# Changing a minibinder against a Frigoribacterium DUF600 family protein

The target, a DUF600 family protein from Frigoribacterium: MDVTRQQQLQNEIAATFAESLVDHDWAEATLFLIEVGSISRVWVDALDATGSARQGLSVPDVAPTGSLLRETMADPDKGAWFSLALTLTRDGSFTARFNLDRRVYDDAASPFEPGGAGEVPSDSDYLADLERFPRAEKYRPSWLPVG

The starting minibinder: QRYFFFPVSLEPDEDNIYPYEATGTDDPEFFERIDNIYLEAMLRALEEGDEEIDELVQELLELIREYQNASEEEREEIEEEIEEVAEELEELLQ

This is the structural model for those sequences.
Amino acid sequence: MDVTRQQQLQNEIAATFAESLVDHDWAEATLFLIEVGSISRVWVDALDATGSARQGLSVPDVAPTGSLLRETMADPDKGAWFSLALTLTRDGSFTARFNLDRRVYDDAASPFEPGGAGEVPSDSDYLADLERFPRAEKYRPSWLPVG
Amino acid sequence: QRYFFFPVSLEPDEDNIYPYEATGTDDPEFFERIDNIYLEAMLRALEEGDEEIDELVQELLELIREYQNASEEEREEIEEEIEEVAEELEELLQ
Repeated sequence: MDVTRQQQLQNEIAATFAESLVDHDWAEATLFLIEVGSISRVWVDALDATGSARQGLSVPDVAPTGSLLRETMADPDKGAWFSLALTLTRDGSFTARFNLDRRVYDDAASPFEPGGAGEVPSDSDYLADLERFPRAEKYRPSWLPVG
Repeated sequence: QRYFFFPVSLEPDEDNIYPYEATGTDDPEFFERIDNIYLEAMLRALEEGDEEIDELVQELLELIREYQNASEEEREEIEEEIEEVAEELEELLQ
């Protein structure tokens, strides 16, 4: 794995996200990004200092960078992550969490709800993704389709 | 403002989480240089286990956190402290 390239791409996504927040009254913000087969989605949520949800946030154009990051981080045995959650607080704390083992809507950071709105990857999307980023058997969660 | 992100570790924890210290700044040329020195130092400490470099990296992280939470008036002084640590790191990195 190329750690320098991974850090550059992670920082590019995070910086683009933070810059999109500059003119908003926010205290904590999360960017969620998925890529599975043909499905690619990015969205953001933010709270102000009182805990109130902020509206009208722009979604940063980071999906292409996220795709490069997935390629860079992909492991021949562990595969590629399905979703990324970046959480930034105004006091300077930041975390990047990568989901390798849950369906994107079962990830705790996911804005999707079971049966809700948005485009949720299908079993065929996961199968297509596994053709591109294979996994060894021991790194395949039991819910991943087999074909 | 432009944001810079400094990884606390180049390896994720057991939950696949990477923690960072982050700062927004109006002095991006300064922080571009600091960011480059920081990443090189982190890679060197990881590969070689250099305790002196690791200690300076931790000091730099603390100063970056202080900078993010500082007033505009305080930030100039903190940049001087950051530069001193970064110059020391540069000497060790060649």

All structures and binding outcomes here are computer predictions, not measurements.

## Round 1: R2K and Y20E

The binder's Arg2 only grazed the target's Glu19. Its strand residue Tyr20 hydrogen-bonded to the target's Gln7 and Gln10, packed against Phe94 and paired with that residue's backbone.

Together, R2K and Y20E were likely a major setback. No reliable bound arrangement emerged. Replacing a well-connected aromatic ring with a charged side chain is the more plausible cause, though this round could not separate the changes.

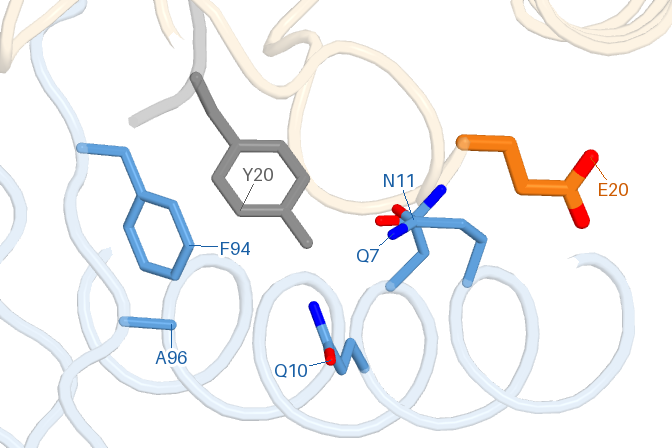
Y20E laid onto the earlier pose near target Gln7, Gln10 and Phe94, with the old side chain gray, the new one orange and target residues blue. Only one of the repeated predictions is pictured each time, with dashes for its possible hydrogen bonds; a bond that most other predictions lack is treated as absent in the text.

## Round 2: Y3W and L39Y

Tyr3, on the binder's first strand, rested on the target's Ala18. Leu39, on its first helix, lay against the target's Gln7.

When Y3W and L39Y were introduced, the predicted complex was far weaker. The binder could not be placed with confidence. Both changes added bulk against a target helix, so crowding at either site may have been responsible.

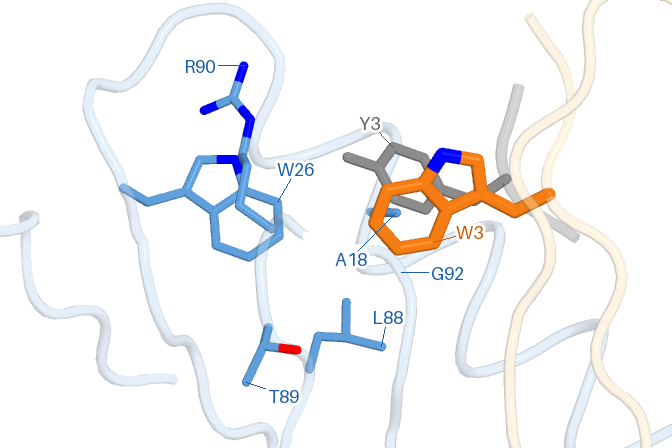
Y3W with target Ala18, Trp26, Leu88 and Arg90.

## Round 3: D13N and N16D

The binder's loop residue Asp13 had no lasting contact with the target. Asn16, on its second strand, paired backbones with the target's Phe98 and packed against Phe98 and Leu100.

The short version for D13N with N16D: likely much worse binding. The variant had no dependable pose. The pair effectively moved a negative charge from a free loop to a spot beside hydrophobic target residues, which may have been costly.

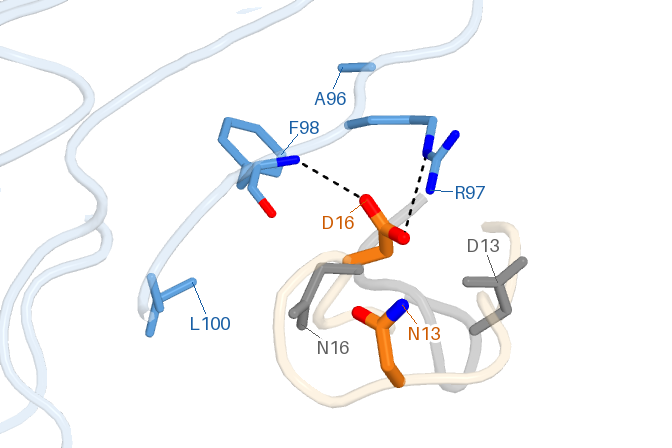
N16D and D13N with target Ala96, Arg97, Phe98 and Leu100.

## Round 4: N16D

This time the binder's Asn16, which lay against the target's Phe98 and Leu100, was changed alone.

N16D was expected to weaken the complex. Asp16 merely brushed the target's Ala96, Arg97 and Phe98, the backbone pairing at this position disappeared, and the binder's Tyr18 lost its hydrogen bond to the target's Gln6. Aspartate matches asparagine in size, so the likely problem was its charge, which favors water over a hydrophobic neighbor.

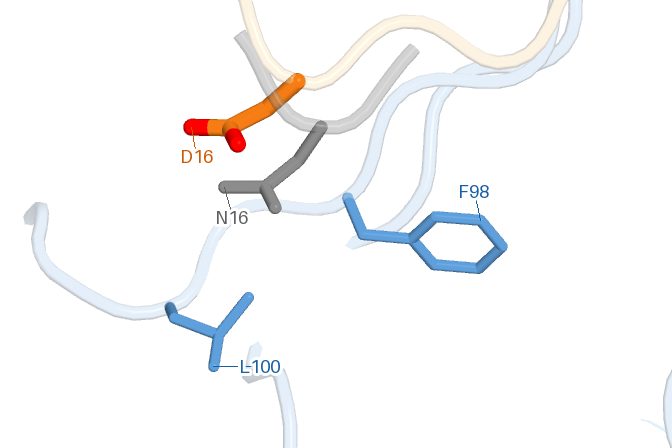
N16D with target Phe98 and Leu100.

## Round 5: Y3F and L10M

The binder's Tyr3 touched the target's Ala18, while its loop residue Leu10 packed against the target's Val3 and Gln7.

The Y3F and L10M variant was predicted to be a far worse binder than the running best. It yielded no trustworthy complex. Flexible methionine may have fitted less well than branched leucine, but the effect could not be assigned to either change.

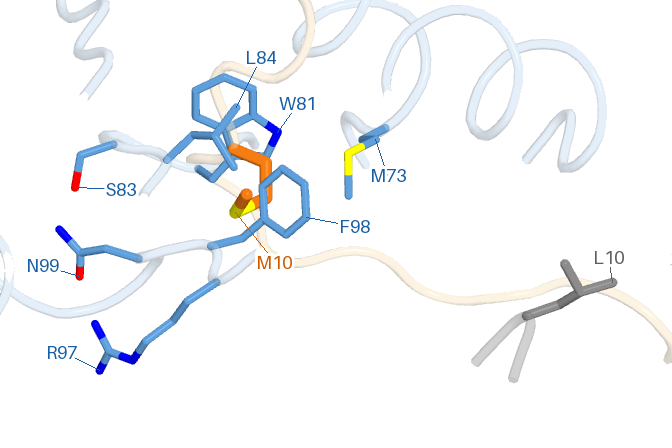
L10M laid onto the earlier pose, with target residues including Met73, Trp81 and Phe98.

## Round 6: N69L

Asn69, on the binder's second helix, made only glancing contact with the target's Asp91.

N69L was probably much looser than the running best. No convincing pose was found. Leucine cannot hydrogen-bond to an aspartate through its side chain, but so faint an original contact does not explain so large a loss.

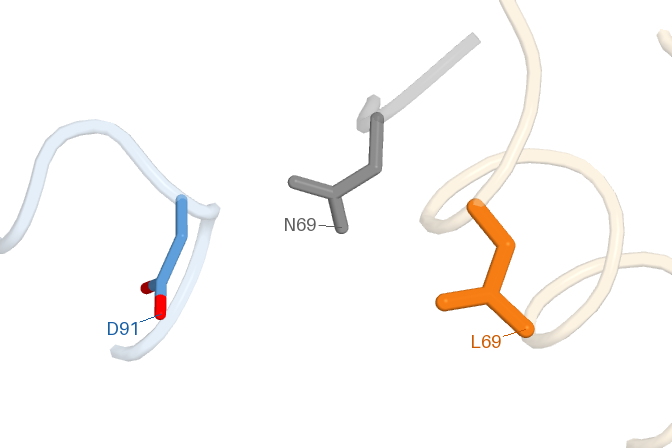
N69L laid onto the earlier pose beside target Asp91.

## Round 7: Y3F and D35Y

The binder's Tyr3 sat on the target's Ala18, and Asp35, on the binder's first helix, scarcely reached the target's Asn11.

Y3F with D35Y was likely an improvement, and both changes were carried forward into a new running best. Phe3 spread across the target's Ala15, Ala18, Glu19 and Val22. Tyr35 packed on the target's Asn11 and hydrogen-bonded to the backbone of Gln7. The binder's Phe5 and Tyr20 gained packing on the target's Leu88 and Gln7, respectively, while its Leu43 left Val3 and its Gln68 lost a hydrogen bond to the Arg90 backbone.

A ring without a hydroxyl plausibly suited the alanine and valine patch, and tyrosine could span a gap that aspartate could not. Neither change earned the credit alone, although Y3F had evidently been no guarantee of a gain when paired with L10M.

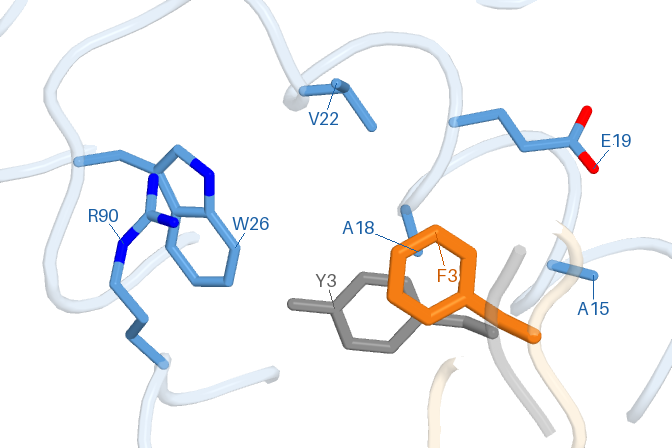
Y3F with target Ala15, Ala18, Glu19 and Val22.

## Round 8: R2H and Y18H

In the running best, Arg2 formed a salt bridge with the target's Glu19. The binder's Tyr18 hydrogen-bonded to the target's Gln6, paired backbones with Ala96 and packed on Phe98.

When R2H and Y18H were introduced, the modelled complex was much weaker. His2 hardly touched Glu19, and His18 only skimmed the target's Phe94, Thr95, Ala96 and Phe98. Histidine is shorter than either original residue and usually uncharged, so it probably could replace neither arginine's charge nor tyrosine's reach.

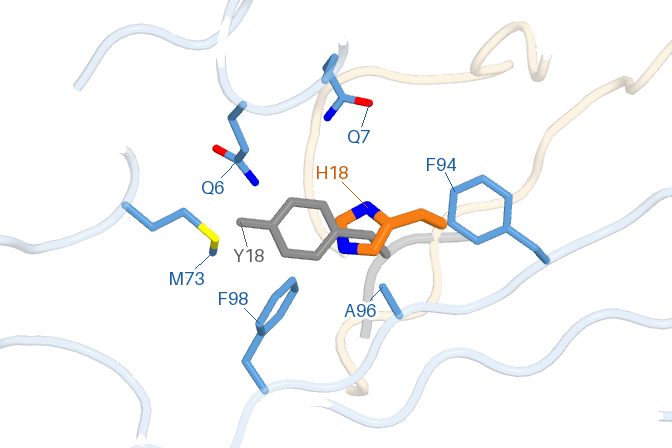
Y18H with target Gln6, Met73, Ala96 and Phe98.

## Round 9: R2Q and Y35T

The binder's Arg2 was paired with the target's Glu19, and its Tyr35 lay on Asn11 while bonding to the Gln7 backbone.

The short version for R2Q with Y35T: likely far worse binding. Neither new residue kept a steady hold on the target, and the binder's Phe3 lost contact with Ala15, Glu19 and Val22. Glutamine lacks the charge for a salt bridge and threonine was presumably too short, so either could have contributed.

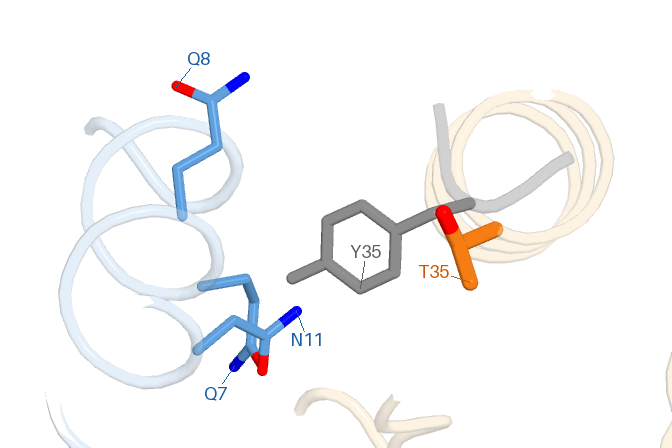
Y35T with target Gln7, Gln8 and Asn11.

## Round 10: S9N

Ser9 sat in a binder loop with no persistent target contact.

S9N was expected to leave the complex essentially unchanged, and it was not kept. Asn9 also stayed clear of the target. Exchanging small polar residues away from the interface probably offered little to gain or lose.

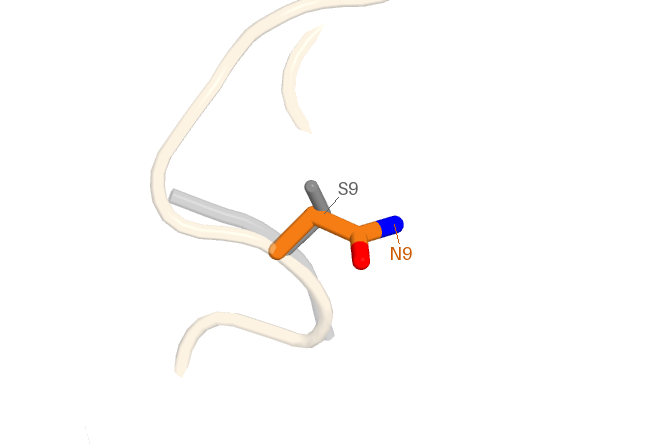
S9N, with no target residue close enough to be drawn.

## Round 11: L39H

The binder's helical Leu39 packed against the target's Gln7.

The L39H variant was predicted to bind far worse than the running best. The pose shifted, and His39 lay on the target's Val3 instead. The binder's Phe3 came away from Glu19 and Val22, and its Phe5 lost a backbone hydrogen bond to the target's Asn11. A flat, polar ring apparently could not seat the helix as leucine had.

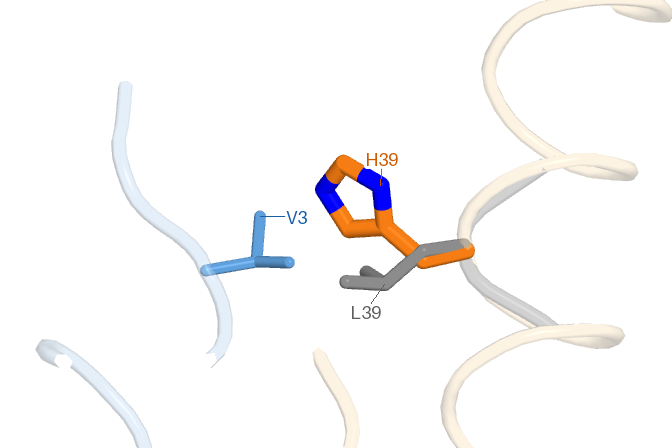
L39H near target Val3, with the old binder laid onto the new pose.

## Round 12: F5H and P7R

Phe5, on the binder's first strand, packed among the target's Asn11, Ala14, Ala15, Leu88 and Phe94, and its backbone bonded to Asn11. The binder's Pro7 rested on the target's Gln7.

F5H with P7R was probably far looser than the running best. No credible bound pose remained. Histidine brought polarity to a largely hydrophobic site, and arginine replaced a compact, rigid residue with a long, charged one. Either might have disrupted the fit.

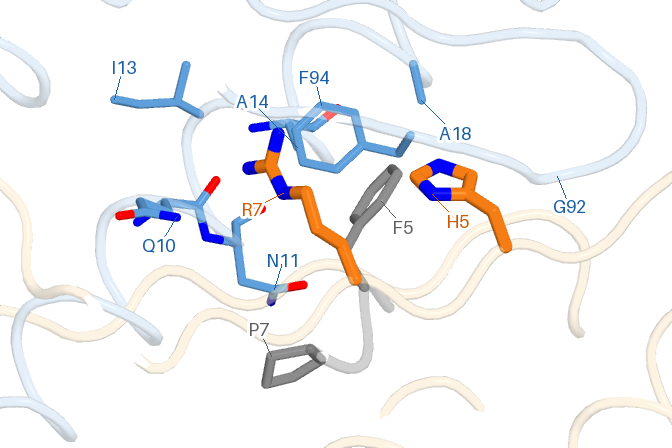
F5H and P7R laid onto the earlier pose, with target residues including Asn11, Ala14 and Phe94.

## Round 13: Y35G

The binder's Tyr35, which touched the target's Asn11 and the Gln7 backbone, was the only residue changed.

Y35G was likely a severe setback. Gly35 made no steady contact, and although the binder's Leu39 picked up the target's Thr4, its Phe3 again lost Ala15, Glu19 and Val22. Glycine can also destabilize a helix, but the same Phe3 contacts had vanished in the variant with Thr35. This suggests that Tyr35 helped hold the binder where Phe3 could pack fully.

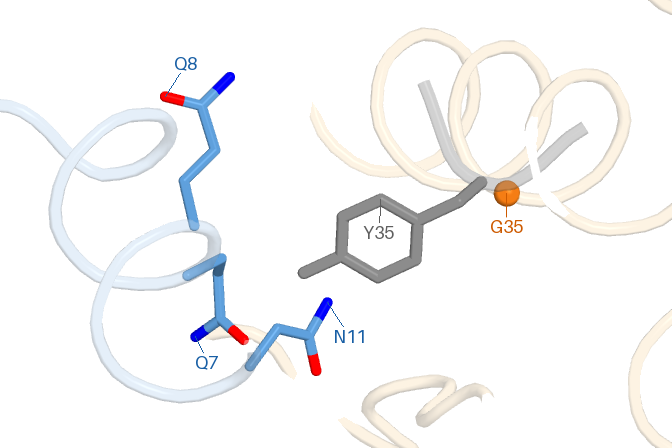
Y35G with target Gln7, Gln8 and Asn11.

## Round 14: L39Y

The binder's Leu39, lying against the target's Gln7, was changed to tyrosine, this time without Y3W.

When L39Y was introduced, the computed complex was weaker. Tyr39 hydrogen-bonded to the backbone of the target's Val3 and Thr4 and packed on Thr4 and Gln7. The binder's Tyr35 gained a hydrogen bond to Asn11, and its Leu43 regained Val3. However, its Phe3 lost Ala15, and its Phe5 lost both Leu88 and the backbone bond to Asn11.

As with histidine, a ring here seemed to disturb the binder's first strand, outweighing the local gains.

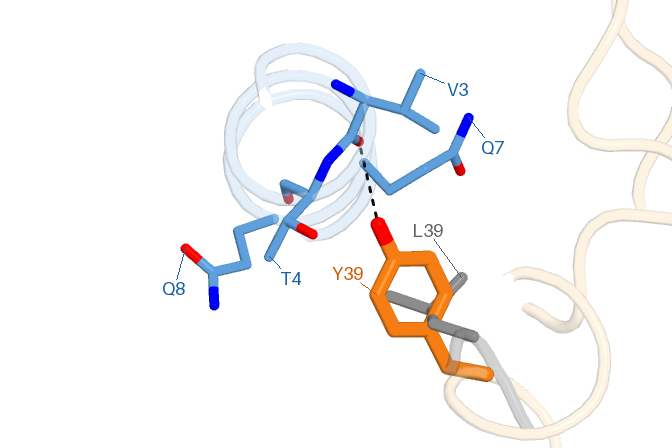
L39Y with target Val3, Thr4, Gln7 and Gln8.

## Round 15: P19N

Pro19, on the binder's second strand, lightly touched the target's Phe94 and Thr95.

The short version for P19N: likely no real change, so the running best stayed. Asn19 was just as peripheral, and the binder's Tyr20 stopped packing on the target's Gln7. Proline often suits strands poorly, but removing it was apparently not enough to help.

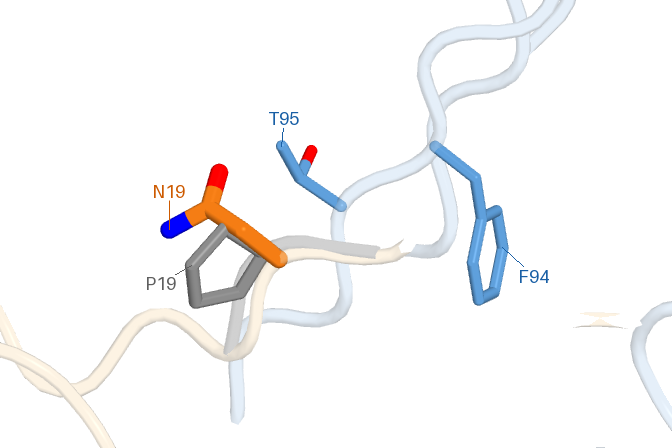
P19N with target Phe94 and Thr95.

## Round 16: P19D

The same binder proline, at the fringe of the target's Phe94 and Thr95, was changed to aspartate.

P19D was expected to strengthen the complex, and it was carried forward into the running best. Asp19 still only brushed those residues. The binder's Phe5 lost Leu88, its Tyr20 lost packing on Gln7, and its Ala22 lost backbone pairing with the target's Gly92. These contacts do not explain the gain. Since neutral asparagine had made no difference, the negative charge may have mattered.

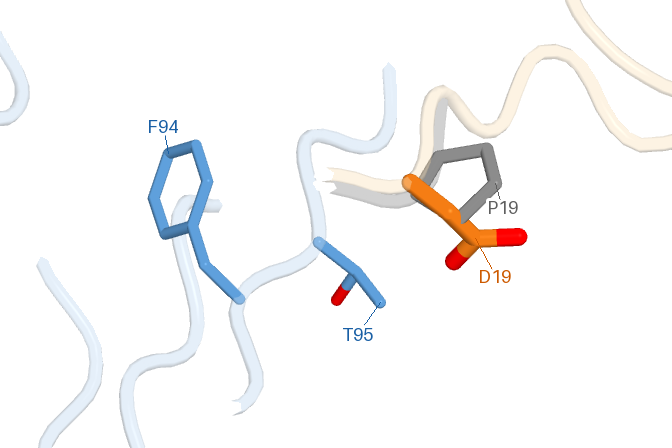
P19D with target Phe94 and Thr95.

## Round 17: R2K and I17V

In the updated running best, Arg2 only grazed the target's Glu19. The binder's strand residue Ile17 packed on the target's Thr95 and Arg97.

The R2K and I17V variant was predicted to bind about as well as the running best, and it was not adopted. Lys2 remained marginal, Val17 kept isoleucine's partners, and the binder's Ala22 paired with Gly92 again. Preserving the positive charge and the branched hydrophobic shape probably sufficed. The tolerance of lysine here also pointed toward Y20E as the trouble in round 1.

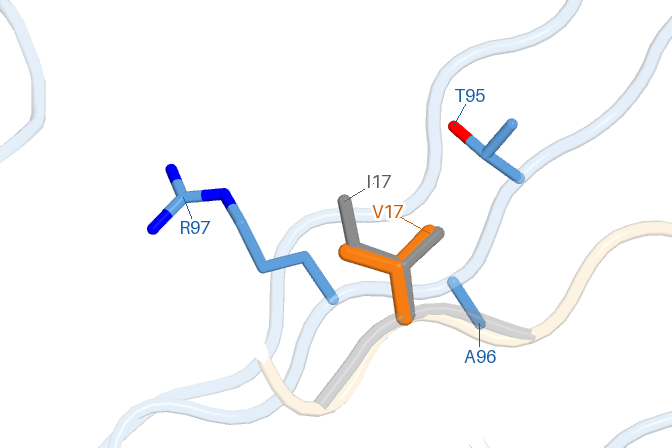
I17V with target Thr95, Ala96 and Arg97.

## Round 18: N16D

N16D was tried on the running best, where the binder's Asn16 packed on the target's Phe98 and paired with its backbone.

N16D was probably looser than the running best, and it was dropped. Asp16 kept the backbone bond but lost the packing, while the binder's Ala22 regained its pairing with Gly92. As in round 4, a negative charge seemed poorly suited to lying against Phe98.

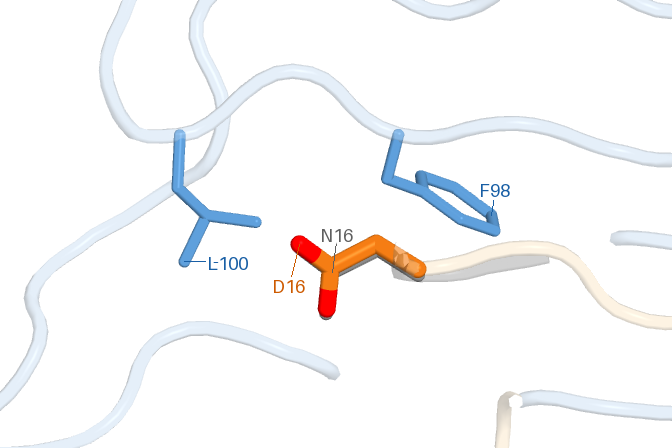
N16D with target Phe98 and Leu100.

## The design with Y3F, P19D and D35Y

The best design overall came from round 16. It was predicted to bind far better than the starting minibinder, with a confidently modelled interface.

Its sequence: QRFFFFPVSLEPDEDNIYDYEATGTDDPEFFERIYNIYLEAMLRALEEGDEEIDELVQELLELIREYQNASEEEREEIEEEIEEVAEELEELLQ

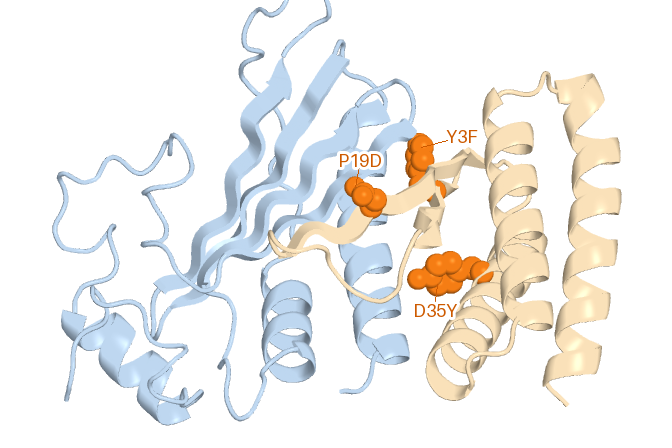
The whole final complex, with the target pale blue, the binder pale orange and the side chains changed by Y3F, P19D and D35Y as orange spheres.

## What this target wants from a binder

The predictions favor a binder strand that pairs with the target's strand, with backbone bonds from Asn16 to Phe98, Tyr18 to Ala96 and Tyr20 to Phe94. Binder position 16 was best left neutral, and position 17 accepted isoleucine or valine. The tyrosines at 18 and 20 combined aromatic packing with hydrogen bonds to the target's Gln6, Gln7 and Gln10.

Along the target's helix, the predictions favor hydrophobic rings at binder positions 3 and 5, covering the surface from Ala14 to Val22, and tyrosine at 35 to reach Asn11 and the Gln7 backbone. The binder's Pro7, Leu10 and Leu39 completed the packing around the target's Gln7. At the edges, aspartate was preferred at binder position 19 for unclear reasons, and arginine or lysine served at position 2.

The changes to avoid, on these predictions, are aspartate at 16, histidine or tyrosine at 39, loss of the ring at 35 and leucine at 69. Replacing the binder's Phe5, Tyr18 or Tyr20 with more polar residues also looked risky, though each was tested only alongside another change.